The target was a DUF4440 domain-containing protein from Actinomycetes, possibly a single domain of a larger chain. Its binding site spanned strands, helical segments and the loops beside them, and the starting design was a helical minibinder of 68 residues.

Target sequence: MRENDEVGQVLELERQLQRAETRRDRSRLVALLADDFVEIGASGVVWTKQSILELLGGESTADGIIEVHDLSGRILDVGVVLVQWTSRRSGRRARRSSIWRRTSDGWELVHHQGTPVVDGPPDRTG

Starting binder sequence: QRRVELSPAARRAIRTYFLLQQDRGGPDASGVDAALADPTVESLERLLARVDDDEMRDLLRALIERAR

Structure prediction before any mutation:
């Protein structure tokens, strides 16, 4: 029962991070991102907590709504949850993995990684 | 001319993105250096049109919106 509550809490946090109001809220981002947070973007660019906060400044402009598909989570250990989902935004798709760690006040995101979903090569030309 | 202020971290992130894409057959990174040397809303919009990554698009849009 408690473990189901924890996965559910973490899945809701993952959804909240995709919302524009959360991304505009710098104090919320500071609370949700672990100090050692690292993101490996789908492009290969590496983002740290510092670079995300410095570059986005608590404001963001969505290029369109980020759709969250196939969202799931599982407990890896006490206080550690793995979340997986597929993003879709303006025709771009990526498989996403996140690792959340419990804190005294809730949960913090430790790691996020995106991997582009790549269609196969064209049948006739390359 | 609506100028955009770019921090060193922003310049580095944008330049790194385009260098990584050039290594993968993507856009030529040389035009990026010119845009980063004298950034304007117009030049960043041109970079944005060449970006195929959610996080980098979010950064460029945020920079453009601040400058309006």
């Amino acid at each position: 029962m408690r473990e189901n509550d924890e996965v559910g809490q973490v899945l809701e946090l993952e959804r909240q991070l995709q919302r524009a109001e959360t991304r505009r809220d710098r104090s919320r981002l500071v609370a949700l991102l672990a100090d050692d947070f690292v993101e490996i973007g789908a492009s290969g660019v590496v983002w740290t907590k510092q670079s995300i906060l410095e570059l986005l400044g608590g404001e963001s402009t969505a290029d369109g709504i980020i759709e969250v598909h196939d969202l799931s989570g599982r407990i890896l250990d006490v206080g550690v949850v793995l979340v997986q989902w597929t993003s879709r935004r303006s025709g771009r798709r990526a498989r996403r993995s996140s690792i959340w760690r419990r804190t005294s006040d809730g949960w913090e995101l430790v790691h996020h990684q995106g991997t582009p979903v790549v269609d196969g090569p064209p049948d006739r030309t390359g | 001319q609506r100028r955009v202020e770019l921090s060193p971290a922003a310049r580095r992130a944008i330049r790194t993105y385009f260098l990584l894409q050039q290594d993968r057959g993507g856009p030529d990174a040389s035009g990026v250096d010119a845009a980063l040397a004298d950034p304007t809303v117009e030049s960043l919009e041109r970079l944005l049109a060449r970006v195929d990554d959610d996080e980098m698009r979010d950064l460029l849009r945020a920079l453009i919106e601040r400058a309006r």

The site included the target's hydrophobic V45, W47 and L55, the loop residue S43, and charged residues such as E54, E59, D63, R89 and R92. All structures and binding outcomes were computed predictions, and none was tested by experiment. Each mutant was built from and compared with the reference, the best design up to that point, beginning with the starting binder.

D54E lengthened an aspartate in binder helix 4 that lay against target R89 and formed a salt bridge with target R92. Computed binding went down sharply. The mutant could not be placed reliably on the target. Since the charge was unchanged, the shorter reach of aspartate may have mattered.

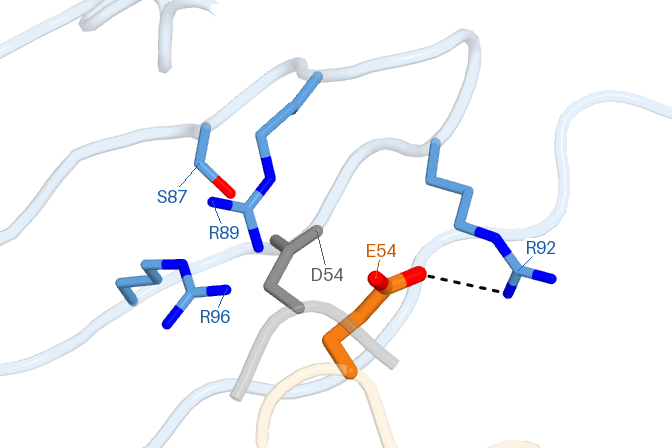
D54E beside target R89, R92 and R96, with the old side chain in gray, the new one in orange and target residues in blue. Dashes in these pictures mark polar contacts in a single prediction; the text follows the consensus of the predictions, so the two can differ.

L20I, E65K and R66E were made together. Binder L20, in helix 1, rested on target G44 and V45. In helix 4, E65 had no steady contact, while R66 hydrogen-bonded to the backbone of target L55 and L56. This mutant was expected to be a much weaker binder, and no dependable binding geometry emerged. Glutamate cannot donate arginine's hydrogen bonds, although either accompanying substitution could also have contributed.

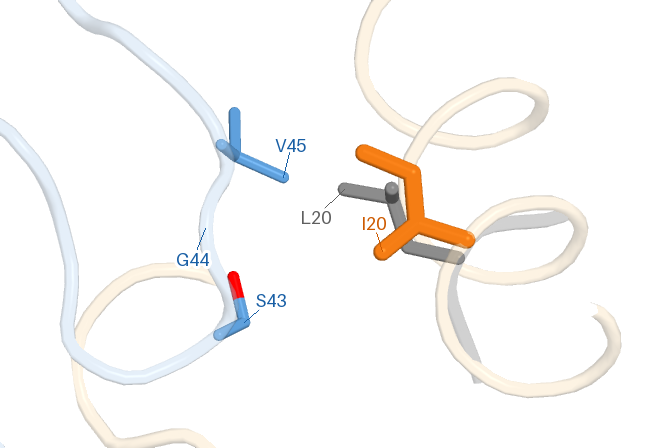
L20I near target S43, G44 and V45.

D58E extended the helix 4 aspartate that formed a salt bridge with target R89. Computed binding went down. The glutamate paired with target R23 instead and touched target L56. Binder D54 took up the bridge to R89, and binder A13 lost contact with target W47, suggesting that the longer side chain unsettled the surrounding fit.

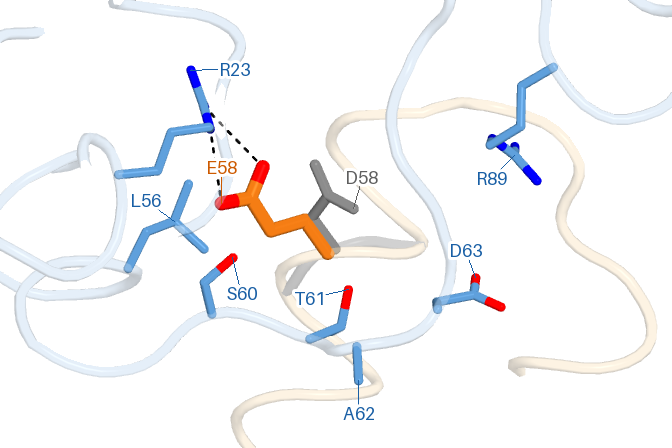
D58E with target R23, L56, D63 and R89.

The next mutant combined S7T, Q22E and G25F. The binder's loop residue S7 grazed target E54 and L55, whereas Q22 in helix 1 and G25 in the following loop made no lasting contact. A large drop in computed binding followed. The binder's position became uncertain, and the sparse original contacts did not explain why.

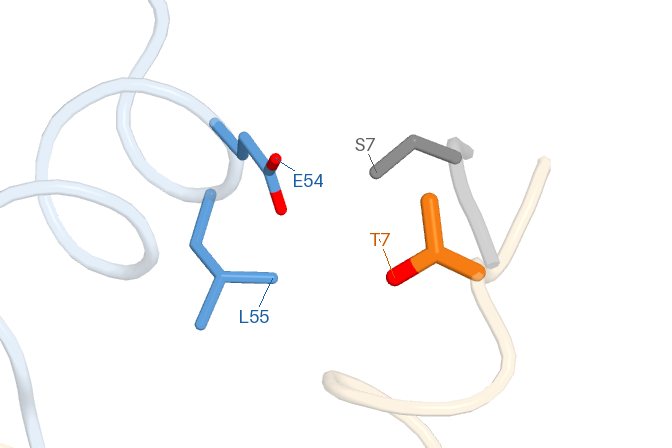
S7T next to target E54 and L55.

R57L, D58S and A62N all fell in helix 4, where R57 formed a salt bridge with target D63, D58 formed one with target R89, and A62 had no steady partner. The result was expected to be a far weaker binder. It had no well-defined placement, perhaps because two salt bridges were removed at once.

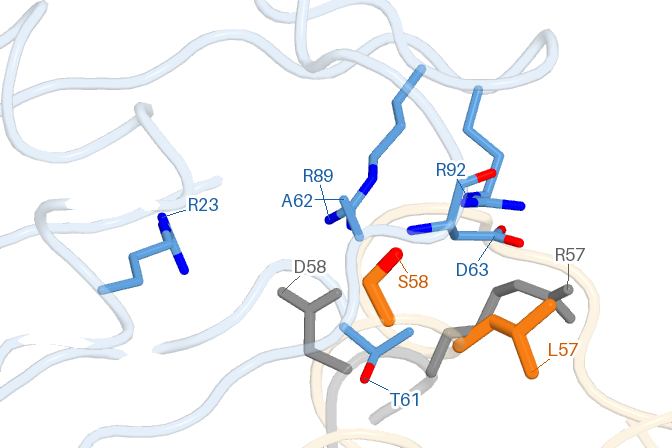
D58S and R57L among target D63, R89 and R92.

M56K replaced the helix 4 methionine that lay against target W47. Computed binding fell steeply, and no reliable complex was predicted. Lysine is about as long as methionine, but its charged tip was probably costly to bury in this hydrophobic contact.

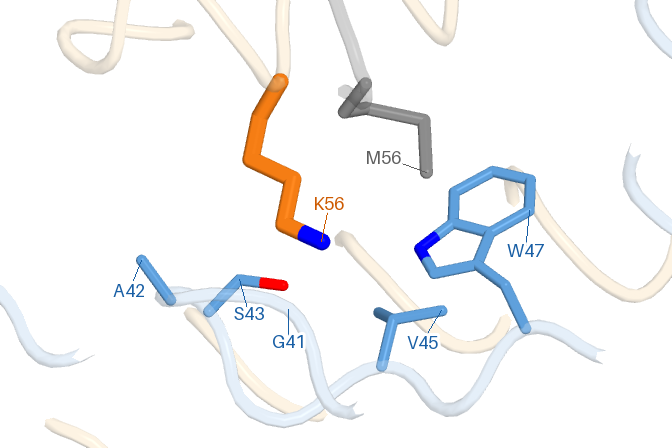
M56K near target S43, V45 and W47.

A10G, R24F and R57A altered two binder helices. In helix 1, A10 brushed target L55 and R24 hydrogen-bonded to the backbone of target S43; in helix 4, R57 paired with target D63. Predicted binding was much weaker, with no settled orientation. Losing both arginine interactions was a plausible cause, and glycine may also have loosened helix 1.

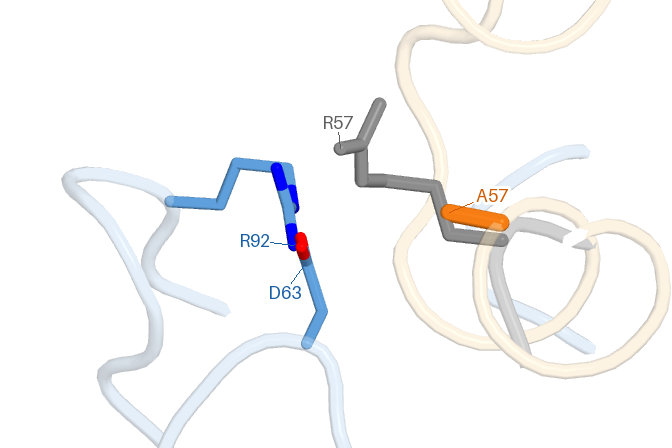
R57A with target D63 and R92.

Q21L, D53N and R66Q came next. Binder Q21, in helix 1, lightly touched target S43, while the loop residue D53 lay against S43 and hydrogen-bonded to its backbone. Binder R66 bonded to the backbone of target L55 and L56. Computed binding went down. The binder sat differently, with L21 skimming target D63 and R89, N53 skimming target L55, G58 and E59, and Q66 lacking a steady contact. The lost hydrogen bonds may have helped set the original orientation.

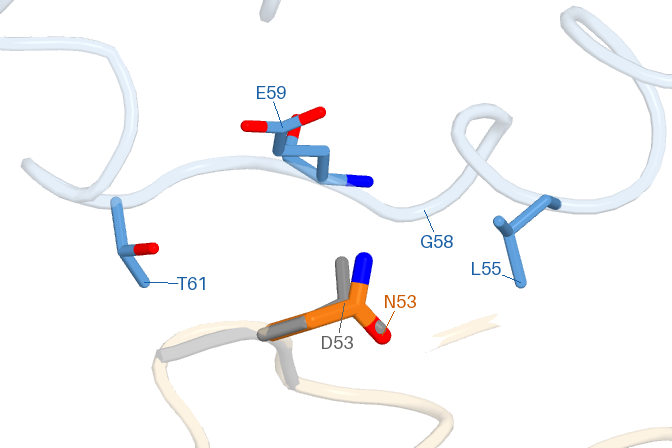
D53N with target L55, G58, E59 and T61.

S7T was then made alone, at the loop serine that grazed target E54 and L55. The mutant was expected to be a weaker binder. Threonine kept only a faint contact with L55, and binder A13 came away from target W47. The added methyl group may have nudged the start of helix 1. The starting design remained the reference.

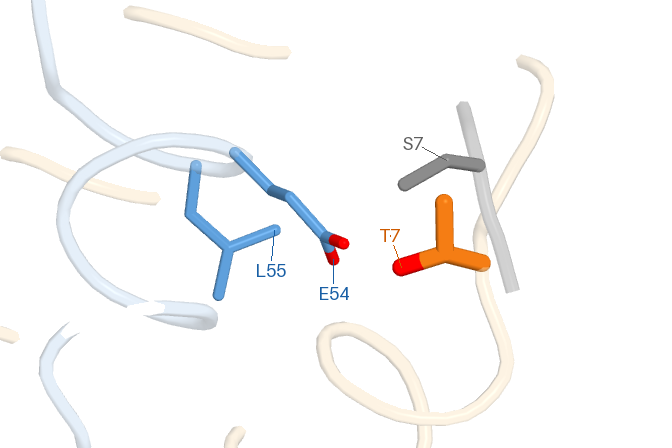
S7T beside target E54 and L55.

L59Y changed a helix 4 leucine that rested on target L55. Computed binding went up, and the mutant became the reference. The tyrosine kept that contact, reached target W47 and hydrogen-bonded to target E54. Binder A62 also gained contact with target L55, and binder R66 with target E54. The larger ring probably covered the hydrophobic surface between W47 and L55 more fully.

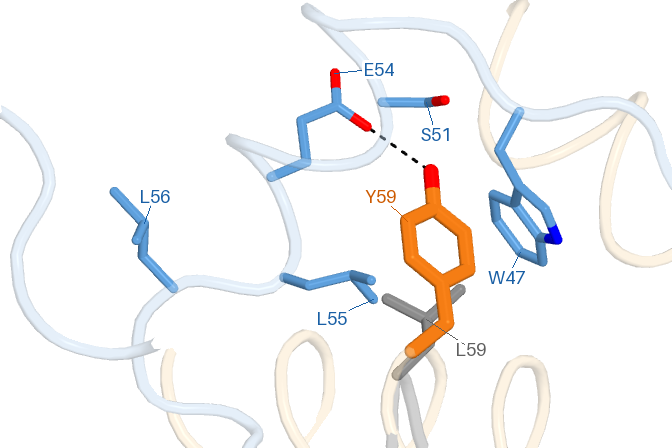
L59Y among target W47, S51, E54 and L55.

R12E in helix 1, R46A in helix 3 and V51T in a loop replaced binder residues with no steady target contact. The combination was expected to be a stronger binder, and all three were carried forward. The new residues made no steady contact either. Elsewhere, binder E55 gained a hydrogen bond to target W47 but lost its salt bridge to target R96, and binder D58 settled against target L55 and G58. Binder R57 no longer lay near the like charge of target R92, and binder Y59 lost its hydrogen bond. The benefit appeared indirect and could not be assigned to one substitution.

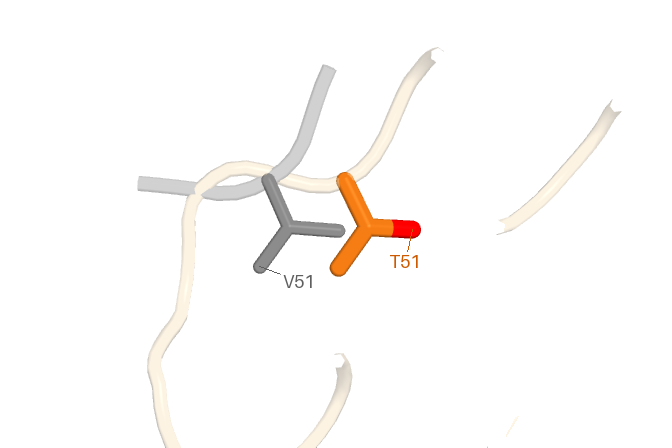
V51T, with no target residue close enough to be drawn.

Q1S, D58S and A62Y were added to that reference. The binder's terminal Q1 had no steady contact, and its A62 now touched target E54. Binder D58 lay on target L55, G58 and E59, close to the negative charges of E59 and D63. Computed binding rose, making this the new reference. S58 kept contact with target L55 and E59, and Y62 lay against target E54, although binder R66 lost a salt bridge to that glutamate. Relief of charge repulsion and a broader aromatic contact were both possible reasons. D58S had earlier appeared in a mutant predicted to be far weaker, but with different companions and at a stage when D58 paired with target R89.

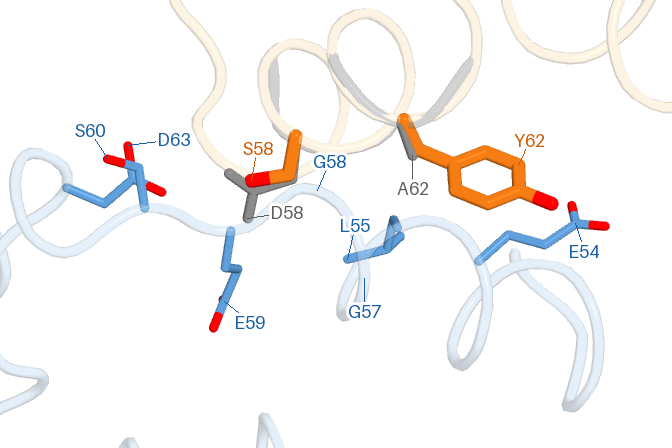
D58S and A62Y with target E54, L55, G58, E59 and D63.

R61Y replaced a helix 4 arginine that hydrogen-bonded to the backbone of target G58 and formed a salt bridge with target D63. Computed binding was essentially unchanged, and the reference was kept. The tyrosine lay against target G58, while binder S58 lost contact with target E59. Ring packing may have roughly offset the lost polar interactions.

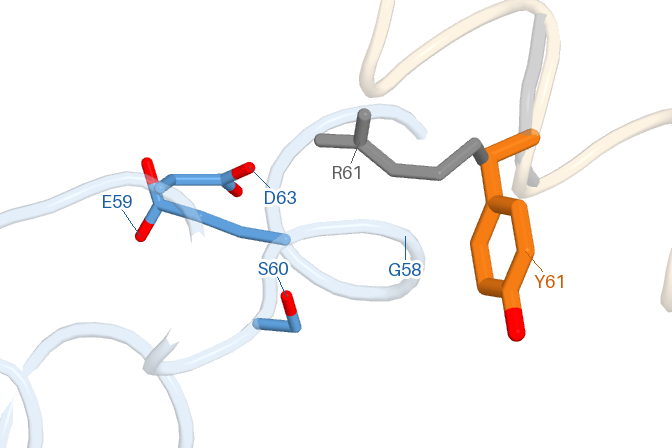
R61Y near target G58, E59, S60 and D63.

D52F, E55D and Y62L were introduced together. The binder's loop residue D52 grazed target R92, and its Y62 touched target E54. Binder E55, in helix 4, hydrogen-bonded to target W47 and lay against W47 and L55, near the like charge of target E39. The mutant was expected to be a much weaker binder, and its placement was unresolved. Aspartate may have been too short to keep the contacts of E55, though its effect was not isolated.

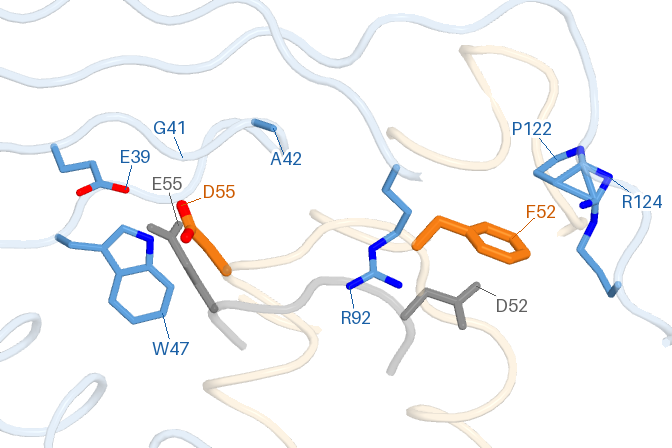
E55D and D52F with target E39, W47 and R92.

Another mutant joined Y17Q and M56I with R61Y. Binder Y17, in helix 1, covered target S43 and V45, binder M56 touched target W47, and binder R61 engaged target G58 and D63. Computed binding went down greatly, leaving no trustworthy arrangement of the complex. Because R61Y alone had been neutral, the likelier causes were loss of the Y17 ring, the branched isoleucine at position 56, or both.

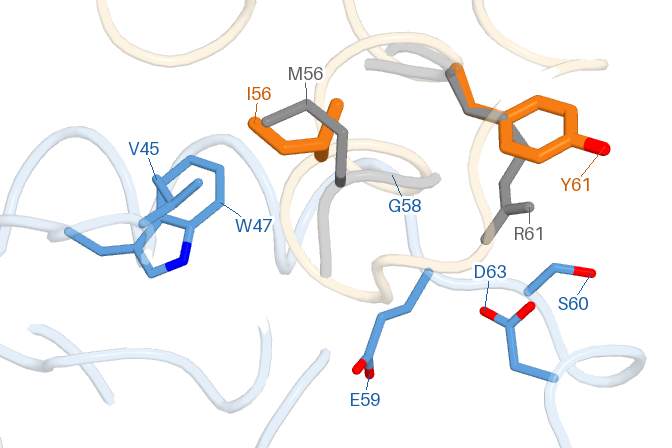
R61Y and M56I with target V45, W47, G58 and D63.

A13R, G25F and Y59L followed. Binder A13, in helix 1, lightly touched target V45 and W47, the loop residue G25 had no steady partner, and binder Y59 rested on target W47, E54 and L55. A far weaker binder was predicted, with no clear position on the target. Leucine presumably surrendered the earlier gain from tyrosine, and arginine may have crowded the hydrophobic patch. G25F could also have strained its loop, but was never tested alone.

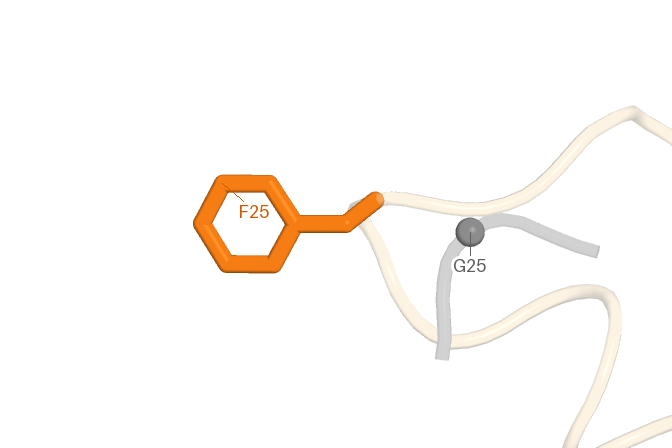
G25F, with no target residue near enough to show.

D53T, S58R and Y62R changed binder residues that touched, respectively, target S43, target L55 and E59, and target E54. Computed binding went down by a wide margin. The binder shifted, and T53 only brushed S43. Binder R62 formed a salt bridge with target D63 but lay near target R23, while binder R58 pressed against target D63 and R89. Repulsion from the target's own arginines may have outweighed the attraction to its acidic residues.

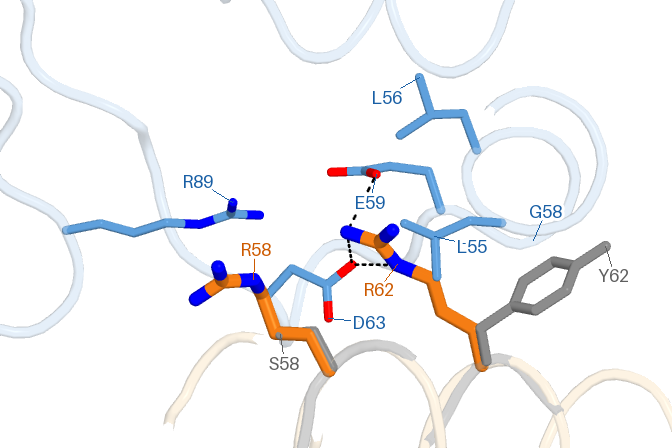
Y62R and S58R among target L55, G58, E59, D63 and R89.

The best design overall carried Q1S, R12E, R46A, V51T, D58S, L59Y and A62Y. It was expected to be a much stronger binder than the starting design, and its interface was predicted with confidence.

Final binder sequence: SRRVELSPAAREAIRTYFLLQQDRGGPDASGVDAALADPTVESLEALLARTDDDEMRSYLRYLIERAR

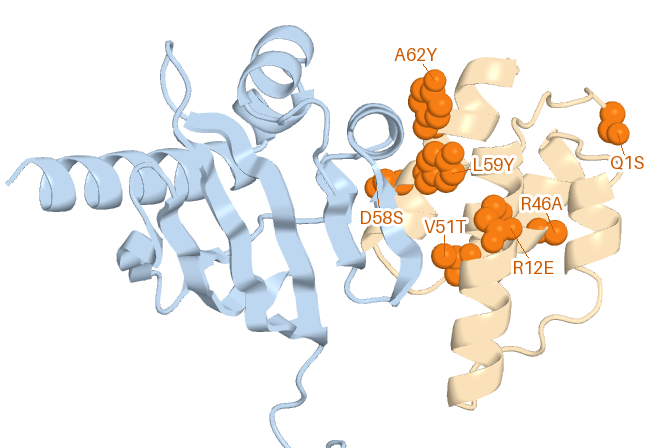
The whole final complex, with the target in pale blue, the binder in pale orange and side chains that differ from the start as orange spheres.

The predictions favored a binder that covered target W47 and L55 with helix 4, using glutamate at position 55, methionine at 56 and tyrosine at 59. Single substitutions supported the latter two choices, as well as a short aspartate at binder position 54 facing target R92. On evidence from combined substitutions only, they also favored a small neutral residue at 58, an aromatic one at 62, and keeping binder Y17, L20, R24 and D53 against target S43 to V45. Binder position 61 accepted either arginine or tyrosine. Changes to avoid were lysine at 56, glutamate at 54 or 58 and threonine at 7, along with combinations that removed the salt bridge of binder R57 or placed arginines at 58 and 62.